Q: How can a binder grip a surface where methionine and tyrosine lie among arginines, so that it must cover greasy patches while satisfying nearby charges? That is the problem at this site on bat (Microchiroptera) carcinoembryonic antigen-related cell adhesion molecule 1.

The target is: MESLSAPVGRGPVPWNWLLLAVSLLNFWSLPTTAQLAIVSTNATEGQDVILRIRNKPPNVRGFMWYRGEEANYKHNIARLGMLQGHRPGPEHSGREQINFDGSLLIKNVTVKDTGIYTIVVYLPDSKKEIGFGRLNVYGE

The starting nanobody is: QVQLVESGGGLVQPGRSLRLSCAASGYPNGFLGMAWYRQAPGKQRELVASIFNDGSTEYADSVKGRFTISRDNGKNTVYLQMNSLKPEDTAVYYCNVFFGAYWGQGTQVTVSS

Predicted complex (target, then binder):
């Protein structure tokens, strides 16, 4: 009468479970906040370059830009505080300026400007985020 | 939230010294540096000295060689040692975390004959 179909009746994976798994994977693969990063950029010597950032969080209090992978003060190019203004660091060459959106302008780049850059973004409640990217400057 | 209390100001004669203190509570695990600022009457608040989490320091040109910023290990206290004070150092002195939006009452320093 009843019970002819076993509870384990479906093949390897029911279509309903496949749709559910795909939906859960999409949910879990979409981060609620994407990671801060510097857009890697190519340039030719003598150009002015803007290093742009992606996924900037809201309510930024300030930006610190660094040459290389370490966010130590000796590598600081410059900082921009929304209340404190722009201030050069030890790696500032006179060619760099942080724009209000957090991007870094480097005027008249040379091959010596090639390398990894670090951005640290300061937020309310003593929080910060760090991002990395590369500038490649080619000779002519 | 970081809370900062400035102290140590006073009235002194030119050439004398003062030591300012900035006691912090709620200060995060070394992610923020701290700095001293000052504001004289009719002027904008200016950076005087900074101390970074790695112990590096920086100074305004007007105070280099006379002022020293330091931090007490084990206490969240930052100091400003001010030597060879000049009348132009007269101001209200404030401390803050880097990029902080909160400003306390500050501590008055007056250098006068």
């Amino acid at each position: 009468m009843e019970s002819l179909s076993a509870p384990v009746g479906r093949g390897p994976v029911p279509w309903n479970w496949l749709l559910l798994a795909v939906s859960l994977l999409n949910f879990w693969s979409l981060p609620t906040t994407a990671q801060l990063a510097i857009v890697s950029t190519n340039a030719t010597e003598g150009q002015d370059v803007i290093l742009r950032i992606r996924n900037k969080p809201p309510n930024v209090r300030g930006f610190m830009w660094y040459r290389g992978e370490e966010a130590n003060y000796k590598h600081n190019i410059a900082r921009l505080g929304m209340l404190q203004g722009h201030r050069p660091g030890p790696e500032h060459s006179g060619r760099e300026q942080i724009n209000f959106d957090g991007s870094l302008l480097i005027k008249n780049v040379t091959v010596k400007d090639t390398g990894i850059y670090t951005i640290v973004v300061y937020l309310p409640d003593s929080k910060k985020e760090i991002g990395f990217g590369r500038l490649n400057v080619y000779g002519e | 939230q970081v809370q900062l209390v400035e102290s140590g100001g006073g009235l002194v004669q030119p050439g004398r010294s003062l030591r300012l203190s900035c006691a912090a509570s709620g200060y995060p695990n070394g992610f923020l540096g701290m700095a001293w600022y000052r504001q004289a009457p009719g002027k904008q608040r200016e950076l005087v000295a900074s101390i970074f989490n790695d112990g590096s320091t920086e100074y305004a040109d007007s105070v280099k060689g006379r002022f020293t910023i330091s931090r007490d290990n084990g206490k969240n206290t930052v100091y400003l040692q001010m030597n060879s004070l000049k009348p132009e150092d007269t101001a209200v002195y404030y401390c803050n975390v880097f990029f902080g939006a909160y400003w306390g009452q500050g501590t008055q320093v007056t250098v006068s004959s």

A: Every structure and outcome here is computed, from comparisons of predicted interfaces, rather than measured. Numbering runs sequentially along each chain, and residues belong to the binder unless assigned to the target.

Q: In CDR3, the Gly100 backbone hydrogen-bonds to target Gln84. Does changing glycine 100 to alanine raise predicted binding?

A: It does, making this the best design so far. The backbone bond stays, Ser50 and Asn96 gain hydrogen bonds to target Arg79 and Gln84 respectively, and Asp54 loses one to target Tyr73. Alanine may steady the loop by restricting its backbone.

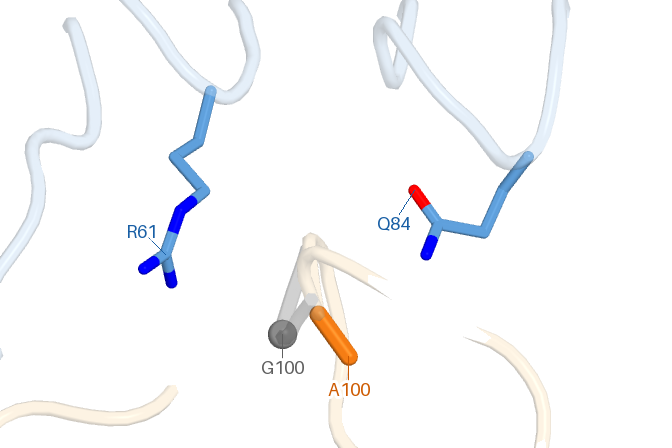
Glycine 100 to alanine near target Arg61 and Gln84, with the old residue gray, the new orange and the target's residues blue. Here and below, any dashes link polar atoms that lie close in one sampled model; some don't hold up in repeat predictions, and the text doesn't count them.

Q: Phe99 lies against target Arg61, Gly62, Met64, Arg79, Gly81 and Tyr122. Evaluate phenylalanine 99 to asparagine: better predicted binder, worse or equivalent?

A: Far worse, by prediction. No reliable binding arrangement emerges, so the new contacts are unknown. A small polar amide probably cannot replace a ring spanning so much surface.

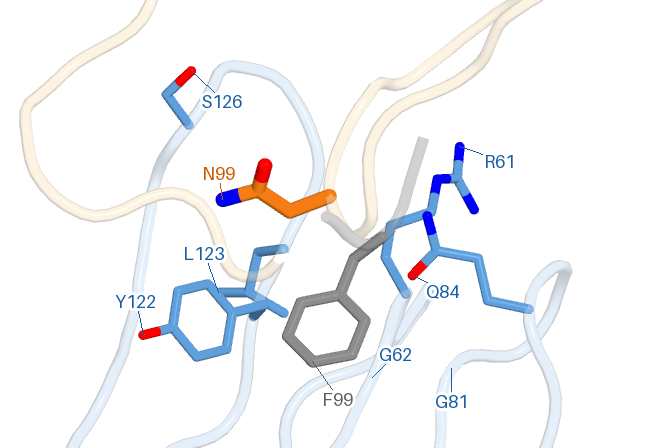
Phenylalanine 99 to asparagine, with target residues including Arg61, Gly62, Gly81 and Tyr122.

Q: Phe52 in CDR2 rests on target Tyr73, and Phe98 grazes target Arg79. Is weaker binding predicted for phenylalanine 52 to valine with phenylalanine 98 to methionine?

A: Yes, weaker binding is predicted. Val52 still meets target Tyr73 and Met98 settles against target Arg79, but Ser50 loses its hydrogen bond and Trp103 leaves target Gln84. Losing the ring at 52 may matter, though the changes cannot be separated.

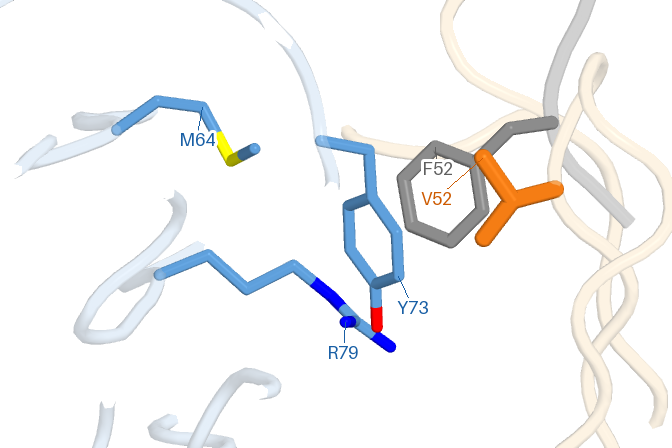
Phenylalanine 52 to valine, with target Met64, Tyr73 and Arg79.

Q: Val97 only brushes target Gln84. Does valine 97 to isoleucine improve complementarity?

A: No, modelled binding worsens. Ile97 finds no lasting contact, and the bond from Ser50 to target Arg79 disappears. The extra bulk might shift the base of CDR3, but the contacts explain little.

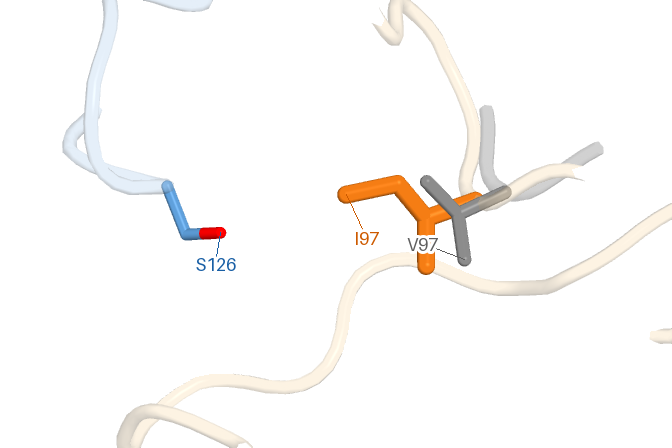
Valine 97 to isoleucine, with target Ser126.

Q: Before I order phenylalanine 52 to proline, replacing the ring against target Tyr73, is it expected to hurt?

A: Yes, predicted binding suffers. Pro52 and Asp54 both touch target Tyr73, but Ser56 leaves it and Ser50 loses its bond. As with valine, a small aliphatic group seems a poor substitute for an aromatic ring.

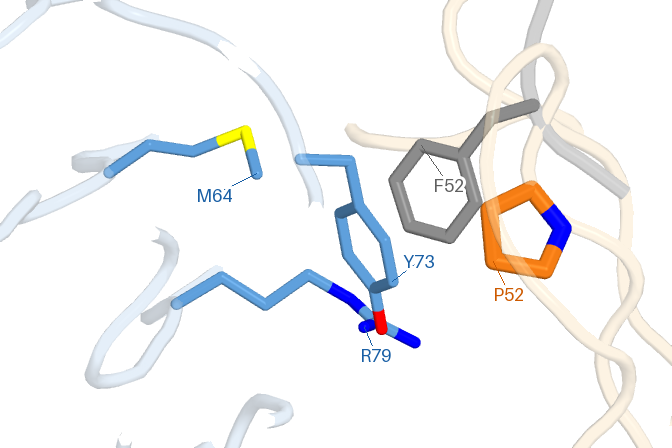
Phenylalanine 52 to proline, with target Met64, Tyr73 and Arg79.

Q: Phe98 scarcely reaches target Arg79. Is phenylalanine 98 to valine worth synthesizing, going by predicted binding?

A: Likely so: it is predicted to bind better and is carried forward. Val98 also just skims target Arg79, while Ser50 and Asn96 lose their hydrogen bonds, so contacts do not explain the gain. Evidently a candidate can improve without the Ser50 bond.

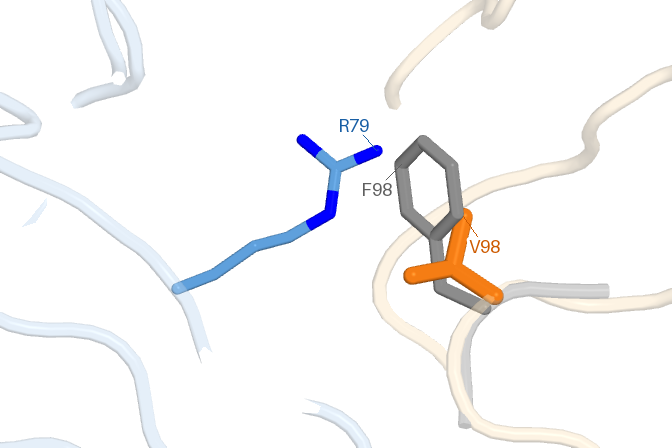
Phenylalanine 98 to valine, with target Arg79.

Q: Ser50 now only grazes target Arg79. Say whether serine 50 to threonine raises predicted binding.

A: It doesn't; computed binding is about flat, and serine stays. Thr50 makes the same marginal contact, so its added methyl apparently finds nothing useful.

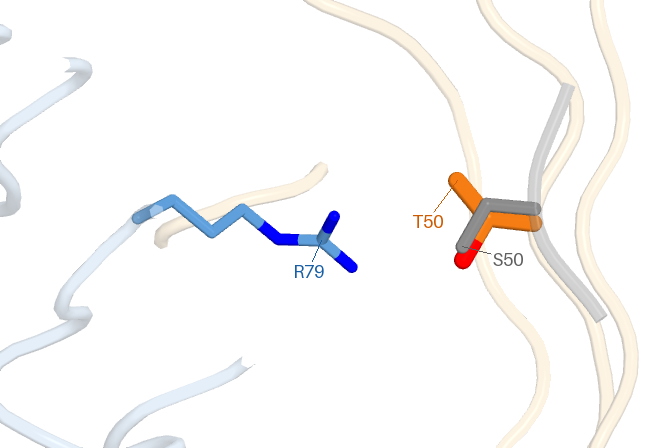
Serine 50 to threonine, with target Arg79.

Q: Pro28 in CDR1 sits against target Ser126, and Ser56 in CDR2 against target Tyr73. How about proline 28 to asparagine with serine 56 to glycine: better, worse or equivalent?

A: A better predicted binder, and both changes are kept. Asn28 hydrogen-bonds to target Ser126, while Gly56 hardly meets target Tyr73. Phe52 reaches target Arg79, and Asp54 and Asn96 regain their bonds, although Tyr37, Ala101 and Trp103 lose packing. The added polar pairing may outweigh those losses, but neither change alone can be credited.

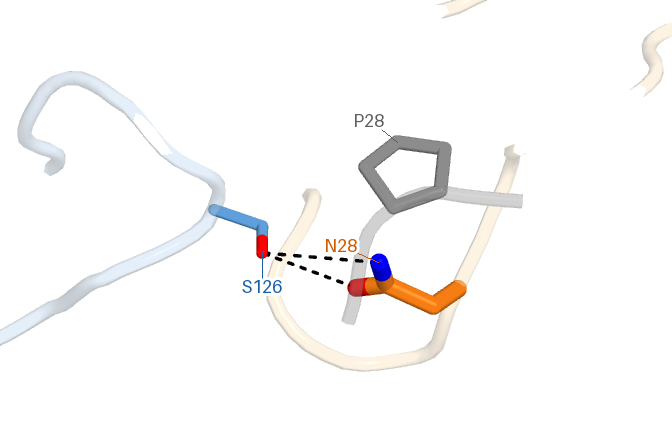
Proline 28 to asparagine, with target Ser126.

Q: Leu32 in CDR1 covers target Met64 and Tyr122, and Asp54 in CDR2 bonds to the backbone of target Tyr73. Would one expect leucine 32 to serine with aspartate 54 to proline to bind less well than the best design so far?

A: Yes, weaker binding is expected. Ser32 merely brushes target Tyr122 and Lys128, while Pro54 rests on target Asn72 and makes a backbone bond with target Tyr73. Other contacts rearrange, and Asn96 loses its bond. Reduced hydrophobic cover at 32 is a plausible cause, though proline may contribute.

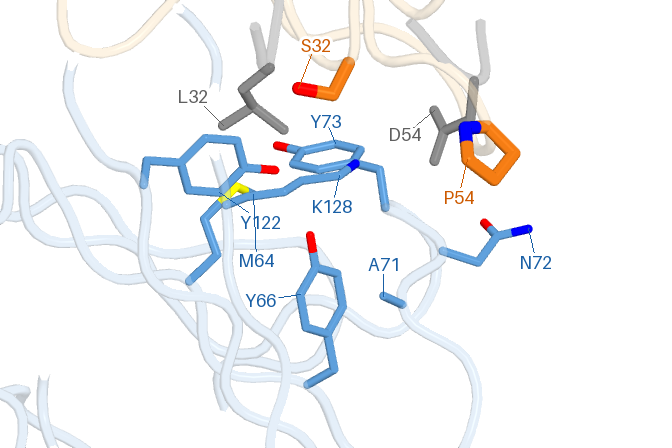
Leucine 32 to serine and aspartate 54 to proline, with target residues including Met64, Asn72, Tyr73 and Tyr122.

Q: Ala100 holds target Gln84 through its backbone. Does alanine 100 to threonine improve the fit?

A: Yes, modelled binding improves, and threonine is adopted. That bond persists, the Asn29 backbone bonds to target Lys128, and Asp54 gains packing and a hydrogen bond with target Asn72. These gains lie in other loops, suggesting that the branched residue adjusts how the binder sits.

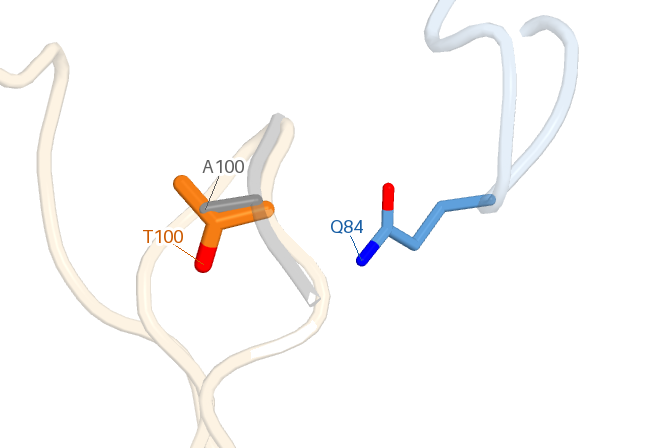
Alanine 100 to threonine, with target Gln84.

Q: Gly56 makes only glancing contact with target Tyr73. Before glycine 56 to leucine goes on the order sheet, does it hurt?

A: Yes, computed binding suffers. Leu56 lies against target Tyr73 and Lys74, but Asp54 loses both its packing and its bond with target Asn72. Bulk here may displace a more useful neighbour.

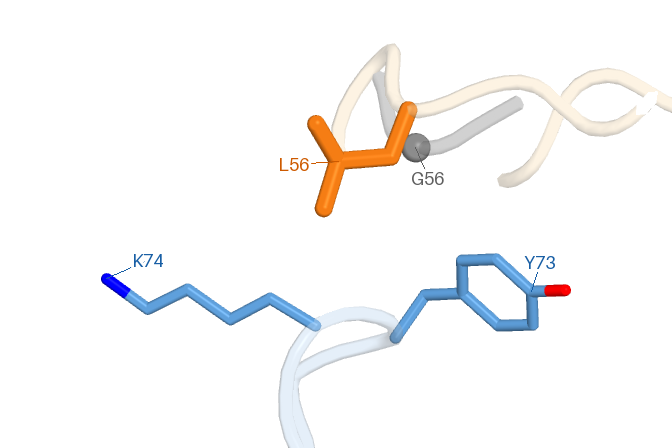
Glycine 56 to leucine, with target Tyr73 and Lys74.

Q: Thr100 has the backbone bond to target Gln84. Is threonine 100 to tyrosine worth making for tighter predicted binding?

A: Probably not; predicted binding looks unchanged, so threonine stays. Tyr100 keeps that bond, touches target Arg61 and Leu123, and bonds to the latter's backbone, while Asp54 loses its bond to target Asn72. Gains and costs may cancel.

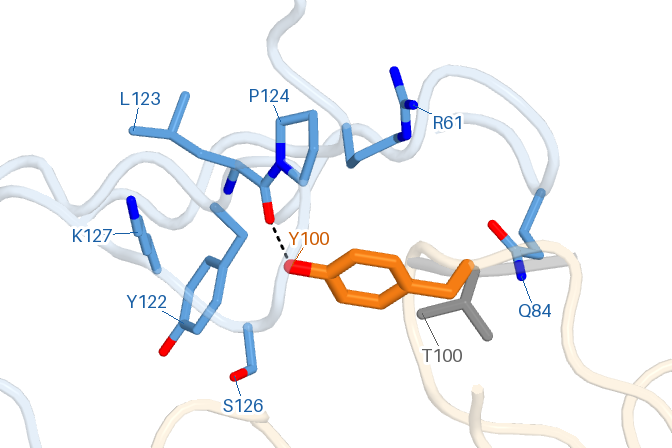
Threonine 100 to tyrosine, with target residues including Arg61, Gln84 and Leu123.

Q: Ser50 still just skims target Arg79. In the best design so far, does serine 50 to threonine raise predicted binding?

A: It doesn't; the prediction is again level, and serine remains. Thr50 is equally peripheral. The bond from Asp54 to target Asn72 goes, suggesting that it matters little by itself.

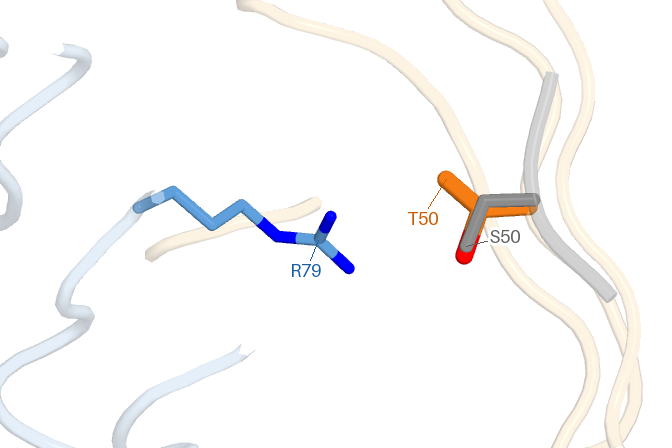
Serine 50 to threonine, with target Arg79.

Q: Gly30 in CDR1 lightly touches target Tyr122, Ser126 and Lys128, and Leu32 covers target Met64 and Tyr122. Evaluate glycine 30 to serine with leucine 32 to asparagine: better, worse or equivalent?

A: A far worse binder in the prediction. Ser30 grazes target Ser126, and Asn32 touches and bonds to target Tyr122 but leaves target Met64. Asn28, Asn29 and Asp54 lose hydrogen bonds. Lost hydrophobic contact, an altered loop shape or both could be responsible.

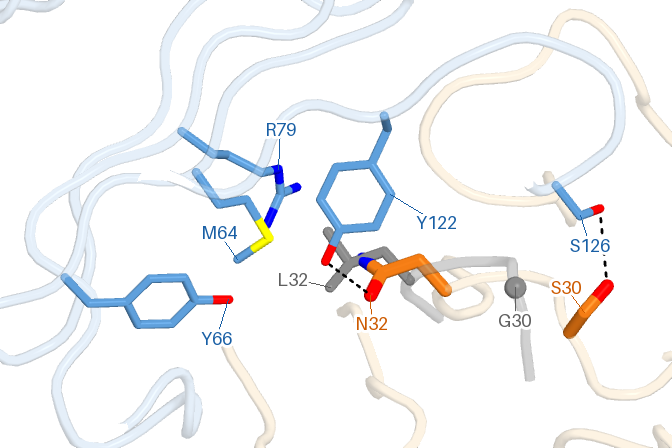
Glycine 30 to serine and leucine 32 to asparagine, with target residues including Met64, Tyr122 and Ser126.

Q: Is weaker binding predicted for leucine 32 to isoleucine, at that same contact with target Met64 and Tyr122?

A: No, comparable binding is expected, and leucine stays. Ile32 keeps both partners, though Phe99 slips from target Phe63 and Leu80. Hydrophobic bulk seems to matter more here than exact branching.

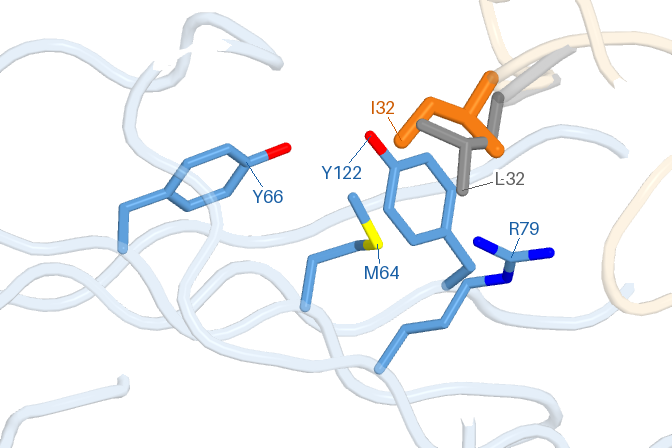
Leucine 32 to isoleucine, with target Met64, Tyr66, Arg79 and Tyr122.

Q: Which candidate is best overall?

A: The one carrying Asn28, Gly56, Val98 and Thr100. It is predicted to bind far better than the start, with a confidently modelled interface.

Its sequence is: QVQLVESGGGLVQPGRSLRLSCAASGYNNGFLGMAWYRQAPGKQRELVASIFNDGGTEYADSVKGRFTISRDNGKNTVYLQMNSLKPEDTAVYYCNVVFTAYWGQGTQVTVSS

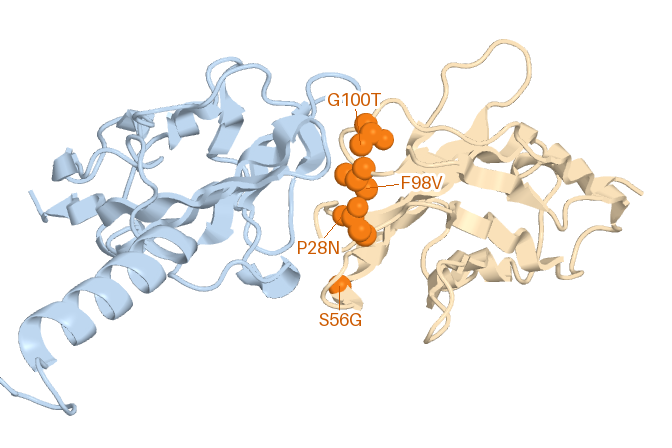
The whole final complex, with the target pale blue, the binder pale orange and side chains that differ from the start as orange spheres.

Q: What does this target want from a binder?

A: The predictions favor a hydrophobic centre: an aromatic ring at 99 across the target's strands, leucine or isoleucine at 32 over target Met64 and Tyr122, and phenylalanine at 52 against target Tyr73 and Arg79. Polar contacts surround it, with Asn28 bonding to target Ser126, Asp54 to target Asn72 and Tyr73, and Asn96 and the backbone at 100 to target Gln84. Glu58 forms salt bridges with target Arg79 and Arg87, though no candidate tests it.

They also favor valine at 97 and 98, threonine or tyrosine at 100, and glycine over leucine at 56. They argue against giving up the rings at 99 and 52 and, less certainly because those changes come in pairs, against small polar residues at 32. Extra contacts from a larger side chain do not by themselves mean better predicted binding.